Biochemist: The target is an HNH endonuclease from Gammaproteobacteria, or possibly one domain of it: MAAPAPFFSHVDRVLADFAKKDKPTSADFAAIQALGVFYDKLDKYRIAANNMADSALKSEGHNSTRLARHMALAGDCRPSEKCDCHAIISGGHQKAIAARAIMAWLKFRIDDPHNGAWLPRDWEDRRHMPAHLQNAVPHKRIHHDQYFNWLGNRINWITITSADQLVFTLHFIRRSLQQGSVPPAVMPQTGRV

The starting minibinder is: NIDSEIKEVMSLLKEIVKEQESSDDDDIKEILYYLLGVLKEWVKDDNDDDDFEDFIKIIYAFR

Modelled complex:
């Protein structure tokens, strides 16, 4: 089973399908209205960054409920009750300060859905995830120091020169975590027998 | 109370989702599943009444 695509990555397809309908129903219009509402709520969160000082953006507190809601608005709904919404760039950790500075420079807020990744909570929770997440790094098993080193190699002032590059890199990190395709030190094996 | 209203709205949305399961329109079904997922995230913690009003309007627009 393929990974579910973020909601907004399919918006053009849905709009094109709607535009081809000869006799759209009330349900067709309601679906377009829903897309508009989801987009508007997320856009309001993102646009507010343009009026935030760099210091406010760098110091904005992470809220896991807010990130999860933003993931859902973006079409990436919680895949299982046995998962966590992982903030790829940590909101509070000292070792994520450089990455947060890059987010602030590019006017990204800490709970933007691009910064989220659904991960199983621990090893035993993997089996409750959809097939494409059953090899994911469990959130509790991320080795923090090795993770921050790996993150810093990918998100730094040399590698990130634009918003598009940040988004691409965050999505790459998300896919890597969700596929279990990380350096072994980031996910030390425990409990294997 | 707000918990009771949330339960009623969740039940209504689940009925609409079931009603649309026989539909040939995959886009409608996809959007309804996303709306259900969105609403589930809002009910897990504190609630913004304006957000709920917007979601409720969408749900009734499918009726």
């Amino acid at each position: 089973m393929a990974a579910p695509a973020p909601f907004f990555s399919h918006v053009d397809r849905v709009l094109a399908d709607f535009a081809k309908k000869d006799k759209p129903t009330s349900a067709d219009f309601a679906a377009i209205q829903a897309l508009g509402v989801f987009y508007d709520k997320l856009d309001k969160y993102r646009i507010a960054a343009n009026n935030m000082a760099d210091s406010a953006l760098k110091s904005e507190g992470h809220n896991s409920t807010r990130l999860a809601r933003h993931m859902a608005l973006a079409g990436d709904c919680r895949p299982s009750e046995k998962c966590d919404c992982h903030a790829i760039i940590s909101g509070g950790h000292q070792k994520a300060i450089a990455a947060r500075a890059i987010m602030a420079w590019l006017k990204f807020r800490i709970d933007d859905p691009h910064n989220g990744a659904w991960l199983p909570r621990d090893w035993e929770d993997r089996r409750h995830m959809p097939a494409h997440l059953q090899n994911a790094v469990p959130h509790k098993r991320i080795h923090h120091d090795q993770y921050f080193n790996w993150l810093g190699n990918r998100i730094n002032w040399i590698t990130i020169t634009s918003a598009d590059q940040l988004v691409f890199t965050l999505h790459f990190i998300r896919r890597s975590l969700q596929q279990g395709s990380v350096p072994p030190a980031v996910m030390p094996q425990t409990g294997r027998v | 109370n707000i918990d009771s209203e949330i339960k009623e709205v969740m039940s209504l949305l689940k009925e609409i989702v079931k009603e649309q399961e026989s539909s040939d329109d995959d886009d409608i079904k996809e959007i309804l599943y996303y709306l259900l997922g969105v609403l589930k995230e809002w009910v897990k913690d504190d609630n913004d009444d304006d957000d709920f009003e917007d979601f409720i309007k969408i749900i009734y627009a499918f009726r």

All structures and binding effects here are computed predictions rather than measurements.

What happens with E41D and D45T together?

Structural biologist: The pair is predicted to be strongly deleterious. In the starting design, binder Glu41 forms a salt bridge with target Arg78 and a backbone hydrogen bond with Arg69, while binder Asp45 hydrogen-bonds to target Thr65. Aspartate may be too short to replace Glu41, but the variant has no reliable placement, and neither substitution is isolated.

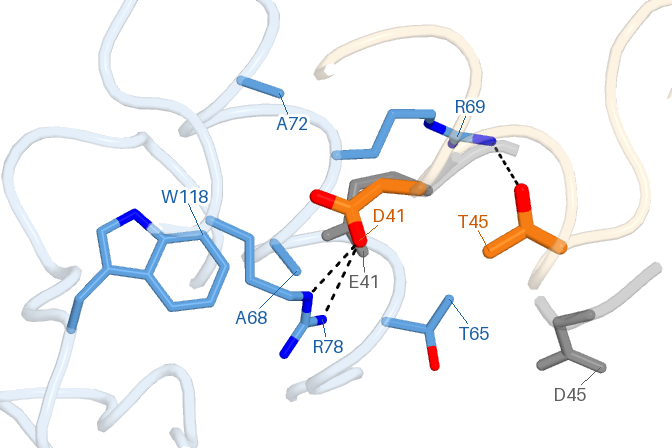
E41D and D45T near target Thr65, Arg69 and Arg78, with old side chains gray, new ones orange and target residues blue. These views use one predicted model apiece and draw its polar contacts as dashes; only those that persist from model to model count as bonds in the text.

Biochemist: And D51E with F62V, in the binder's third helix?

Structural biologist: This variant is predicted to be neutral. Binder Asp51 originally pairs with target Lys41, and binder Phe62 covers target Ala27, Ala30 and Ala31. Neither replacement keeps a stable contact. The binder shifts, however, and its Glu5 now pairs with Lys41, which may compensate.

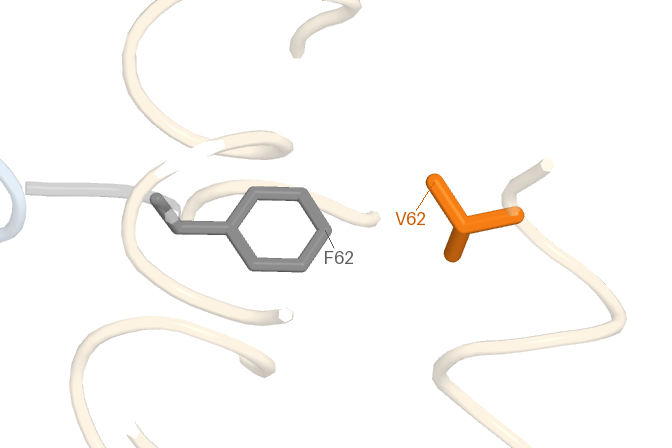
F62V, with the old binder overlaid on the new pose and no target residue near enough to draw.

Biochemist: What about I28M and V38F, in the second helix?

Structural biologist: Together they are predicted to be deleterious. Binder Met28 adds target Ala31 to its neighbors. Binder Val38 sits against target Phe38, Ala72 and Leu73; the larger ring also reaches Arg69, but binder Trp42 loses Leu73. Crowding is a possible cause.

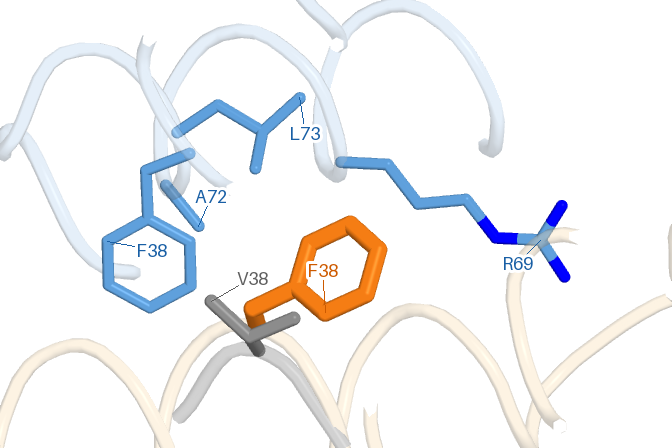
V38F beside target Phe38, Arg69, Ala72 and Leu73.

Biochemist: How does the charge reversal K44E fare?

Structural biologist: It is predicted to be deleterious. Binder Lys44 lies near the like-charged target Arg78 but forms a salt bridge with Glu81. Glutamate engages neither, and binder Glu41 and Trp42 lose their backbone hydrogen bonds with target Arg69. The bridge seems to outweigh the repulsion.

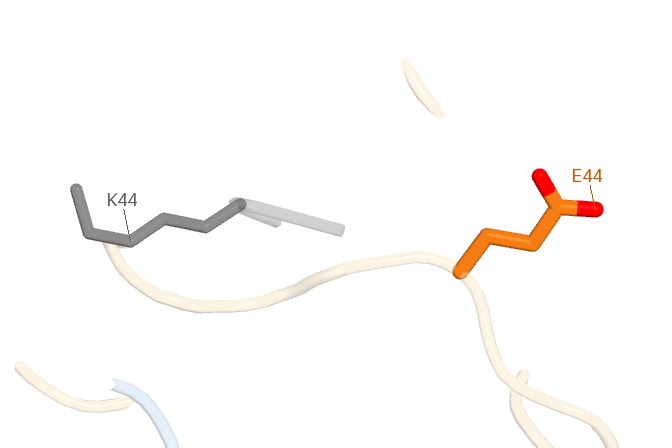
K44E, with the old binder overlaid on the new pose and no target residue within drawing range.

Biochemist: And V38I with W42M?

Structural biologist: The prediction is deleterious. Binder Ile38 keeps valine's partners, whereas Met42 gives up tryptophan's hold on target Arg69 and Leu73. Losing the broad ring is a plausible cause, though isoleucine's extra bulk could contribute.

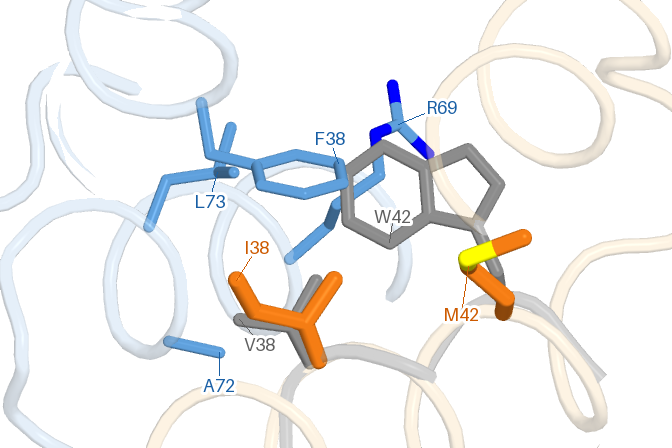
V38I and W42M near target Phe38, Arg69, Ala72 and Leu73.

Biochemist: What do D51S and F62L do?

Structural biologist: They are predicted to be strongly deleterious. Binder Ser51 only grazes target Lys41, with no salt bridge, and binder Leu62 retains target Ala30 and Ala31 but loses Ala27. Both a charge pair and some nonpolar coverage disappear.

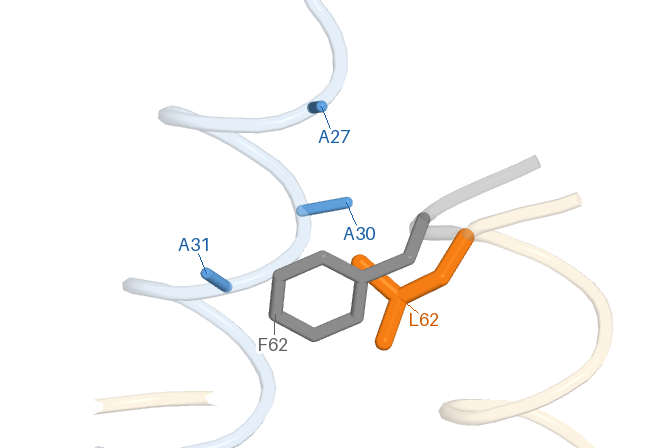
F62L beside target Ala27, Ala30 and Ala31.

Biochemist: Does L35I change anything?

Structural biologist: It is predicted to be neutral. Binder Leu35 rests against target Phe38, and isoleucine keeps that contact while adding Ala34. Either aliphatic shape appears to fit, and the starting design remains the current lead.

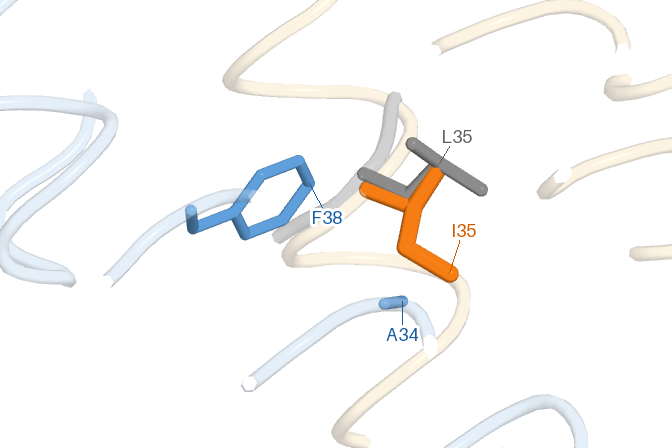
L35I beside target Ala34 and Phe38.

Biochemist: What about E30Q with V38E?

Structural biologist: A strongly deleterious effect is predicted. E30Q removes the charge that pairs with target Arg13, and V38E introduces one where valine meets target Phe38, Ala72 and Leu73. Burying a carboxylate there would probably be costly, but with no dependable pose, that remains an inference.

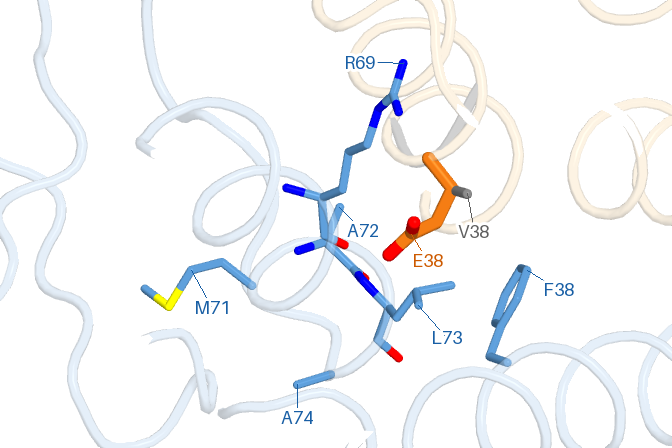
V38E overlaid on the earlier design's pose, near target Phe38, Ala72 and Leu73.

Biochemist: And D51S by itself?

Structural biologist: Alone, it is predicted to be deleterious. Serine hydrogen-bonds to target Lys41, but this neutral hydroxyl seems a poor substitute for aspartate's salt bridge. The predicted penalty is milder than with F62L present, suggesting that Leu62 carries its own cost.

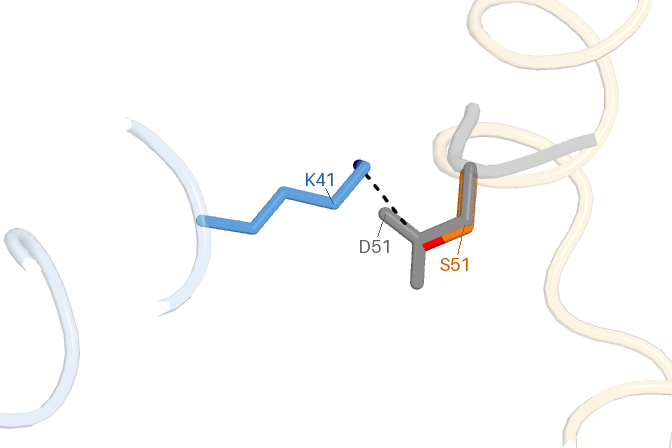
D51S beside target Lys41.

Biochemist: What about D27F with I31A, early in the second helix?

Structural biologist: This pair is predicted to be beneficial. Binder Asp27 pairs with target Arg13, but also lies against nonpolar Val14 and like-charged Asp17. Phenylalanine gives up the bridge, removes the repulsion and extends to target Phe18, Lys21, Asp28 and Ala31. Binder Ala31 keeps target Ala31 but loses Leu35, and its small size may make room for the ring. The credit cannot be divided, and both substitutions enter the current lead.

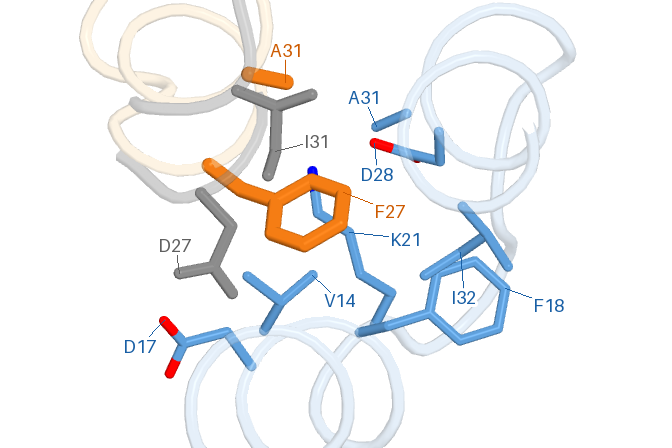
D27F and I31A near target Val14, Asp17, Phe18, Lys21, Asp28 and Ala31.

Biochemist: On that background, how do L35F and V38I fare?

Structural biologist: They are predicted to be deleterious. Binder Phe35 adds target Ala31 and Ala34 to leucine's contact with Phe38, and binder Ile38 keeps valine's partners. Binder Ala31 loses its contact, so the extra bulk may disturb how the helix sits.

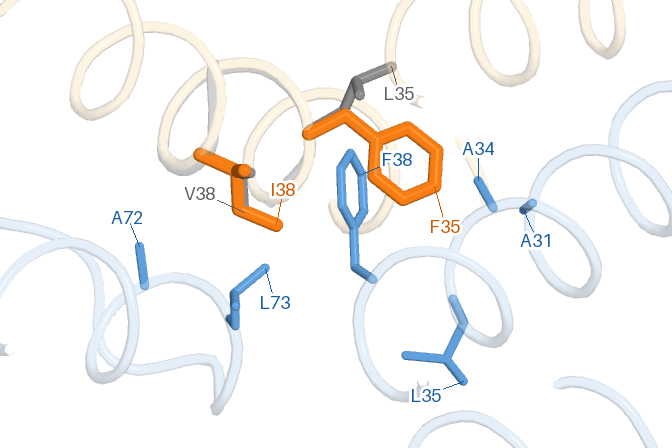
L35F and V38I near target Ala31, Ala34, Phe38, Ala72 and Leu73.

Biochemist: And V38S with D48A?

Structural biologist: That combination is predicted to be strongly deleterious. Binder Ser38 still touches target Phe38 and hydrogen-bonds to the Ala72 backbone, but loses Leu73, as does binder Trp42. Binder Asp48 only brushes target Arg69, and alanine makes no lasting contact. Lost hydrophobic packing looks the likelier cause.

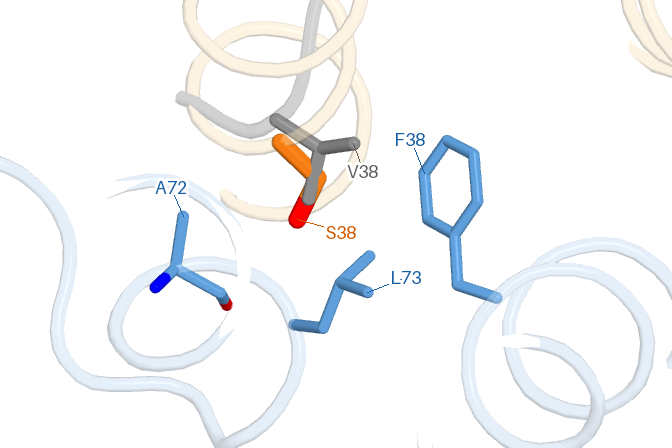
V38S beside target Phe38, Ala72 and Leu73.

Biochemist: What happens with A61V and F62L?

Structural biologist: The predicted effect is strongly deleterious. Binder Val61 still meets target Ala30, and binder Leu62 still meets target Ala27, Ala30 and Ala31, so their own contacts do not explain it. Elsewhere, binder Trp42 loses its backbone hydrogen bond with target Arg69.

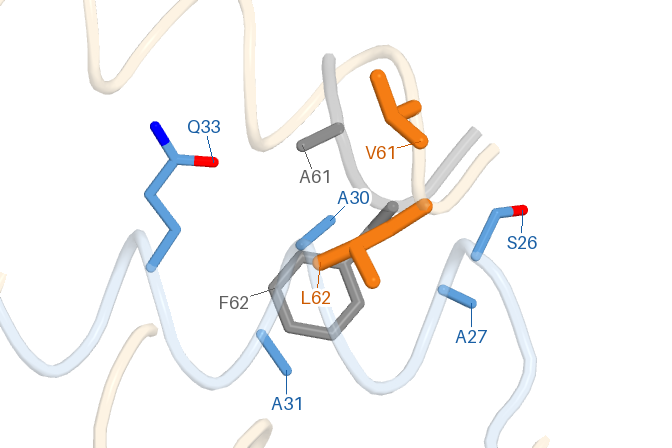
A61V and F62L near target Ala27, Ala30 and Ala31.

Biochemist: And F62V alone?

Structural biologist: It is predicted to be strongly deleterious. Valine scarcely reaches the target alanines that phenylalanine covers, and binder Ala61 loses target Ala30. This flat patch seems to need a large side chain in this pose; the earlier neutral prediction involving F62V comes with D51E and a shifted binder.

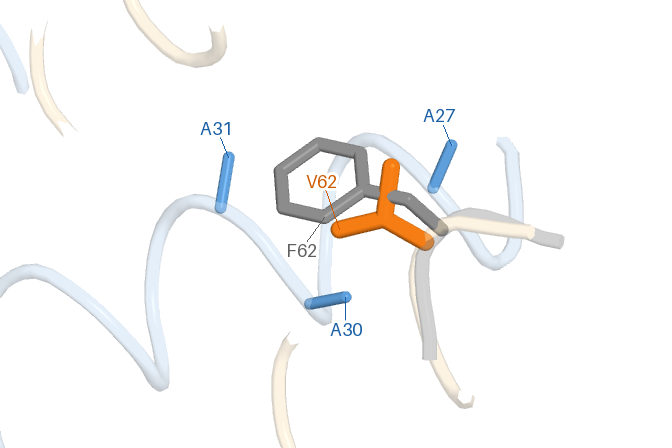
F62V beside target Ala27, Ala30 and Ala31.

Biochemist: What does I58Y do?

Structural biologist: The substitution is predicted to be deleterious. Binder Ile58 lies against target Gln33, Ala34, Val37 and Phe38. Tyrosine loses Phe38, as does binder Tyr34, suggesting that a compact branched chain fits this mostly nonpolar surface better.

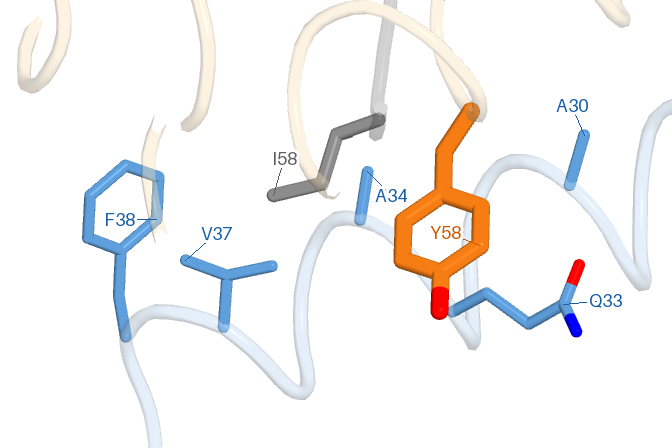
I58Y near target Gln33, Ala34, Val37 and Phe38.

Biochemist: And F27L?

Structural biologist: A neutral effect is predicted. Leucine touches the same target residues as phenylalanine, including Val14 and Phe18, so hydrophobic bulk appears to matter more than aromaticity. The current lead keeps Phe27.

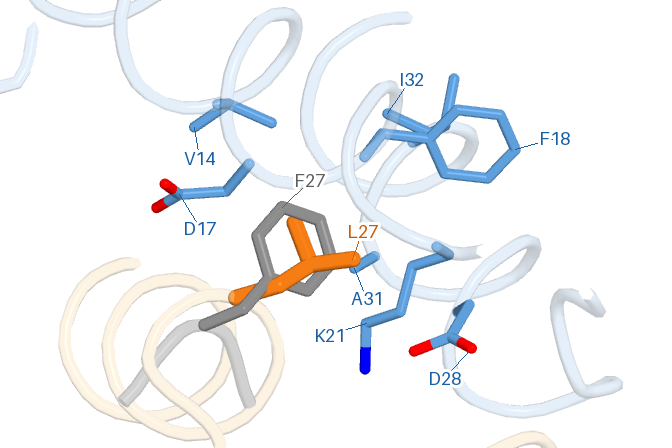
F27L near target Val14, Asp17, Phe18, Lys21, Asp28 and Ala31.

Biochemist: What about D45G, in the loop after the second helix?

Structural biologist: It is predicted to be beneficial. In the current lead, binder Asp45 only skims target Thr65 and Arg69, and glycine just skims Arg69. However, binder Asp46 regains a backbone hydrogen bond with Arg69, and binder Trp42 reaches target Lys41. Glycine's backbone freedom may let its neighbors settle, and it joins the current lead.

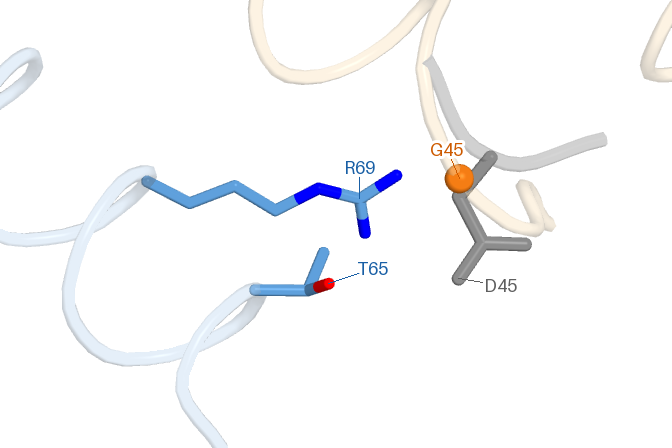
D45G near target Thr65 and Arg69.

Biochemist: How do D50E and F55L fare?

Structural biologist: They are predicted to be deleterious. Binder position 50 makes no persistent contact either way, and binder Leu55 still touches target Phe38. Yet binder Asp54 loses its salt bridge with target Lys41, and binder Ile58 loses Phe38. The smaller side chain may reseat the third helix, though D50E could contribute.

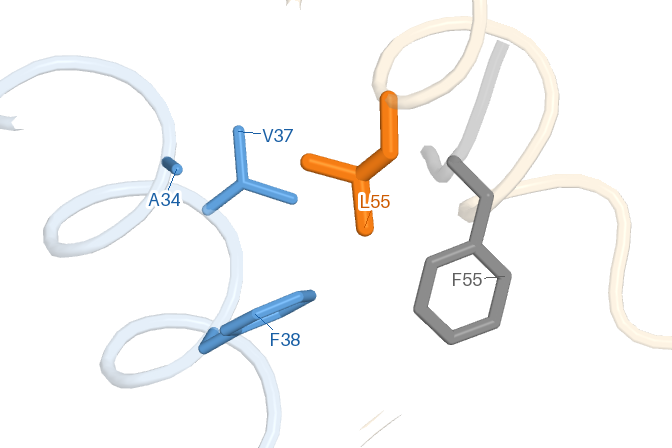
F55L beside target Ala34, Val37 and Phe38.

Biochemist: Which design comes out best overall?

Structural biologist: The one carrying D27F, I31A and D45G, which has a confidently modelled interface and is predicted to be a large improvement over the start: NIDSEIKEVMSLLKEIVKEQESSDDDFIKEALYYLLGVLKEWVKGDNDDDDFEDFIKIIYAFR

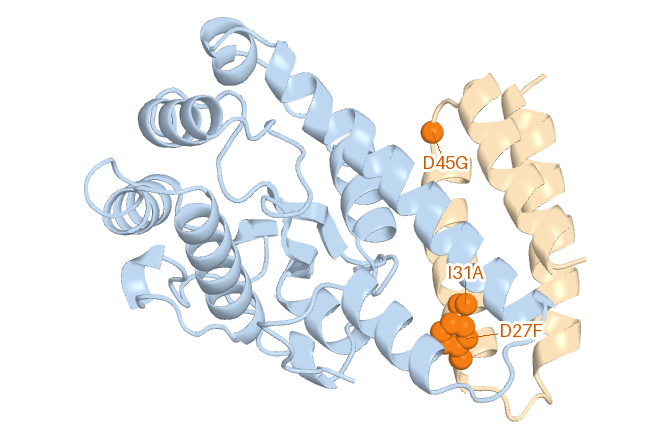
The final complex, with the target pale blue, the binder pale orange and side chains differing from the start as orange spheres.

Biochemist: So what does this target want from a binder?

Structural biologist: The predictions favor a closely fitted nonpolar core. Binder Tyr34, Leu35, Val38, Phe55 and Ile58 surround target Phe38, with Val38 and Trp42 also covering Leu73. Position 35 accepts leucine or isoleucine, while 38 does best as valine and 58 as isoleucine. Toward one end, the models prefer phenylalanine or leucine at binder position 27, alongside alanine at 31, and phenylalanine at 62 over the target's alanine patch.

Around that core, they favor complementary charges: binder Glu41 with target Arg78, binder Lys44 with target Glu81, and binder Asp51 and Asp54 with target Lys41. Glycine at binder position 45 appears to help the loop meet target Arg69.

The predictions argue against shrinking the binder's aromatics at 42, 55 and 62, making 38 polar or larger, and breaking the salt bridges at 44 and 51, although several of these warnings rest on paired substitutions.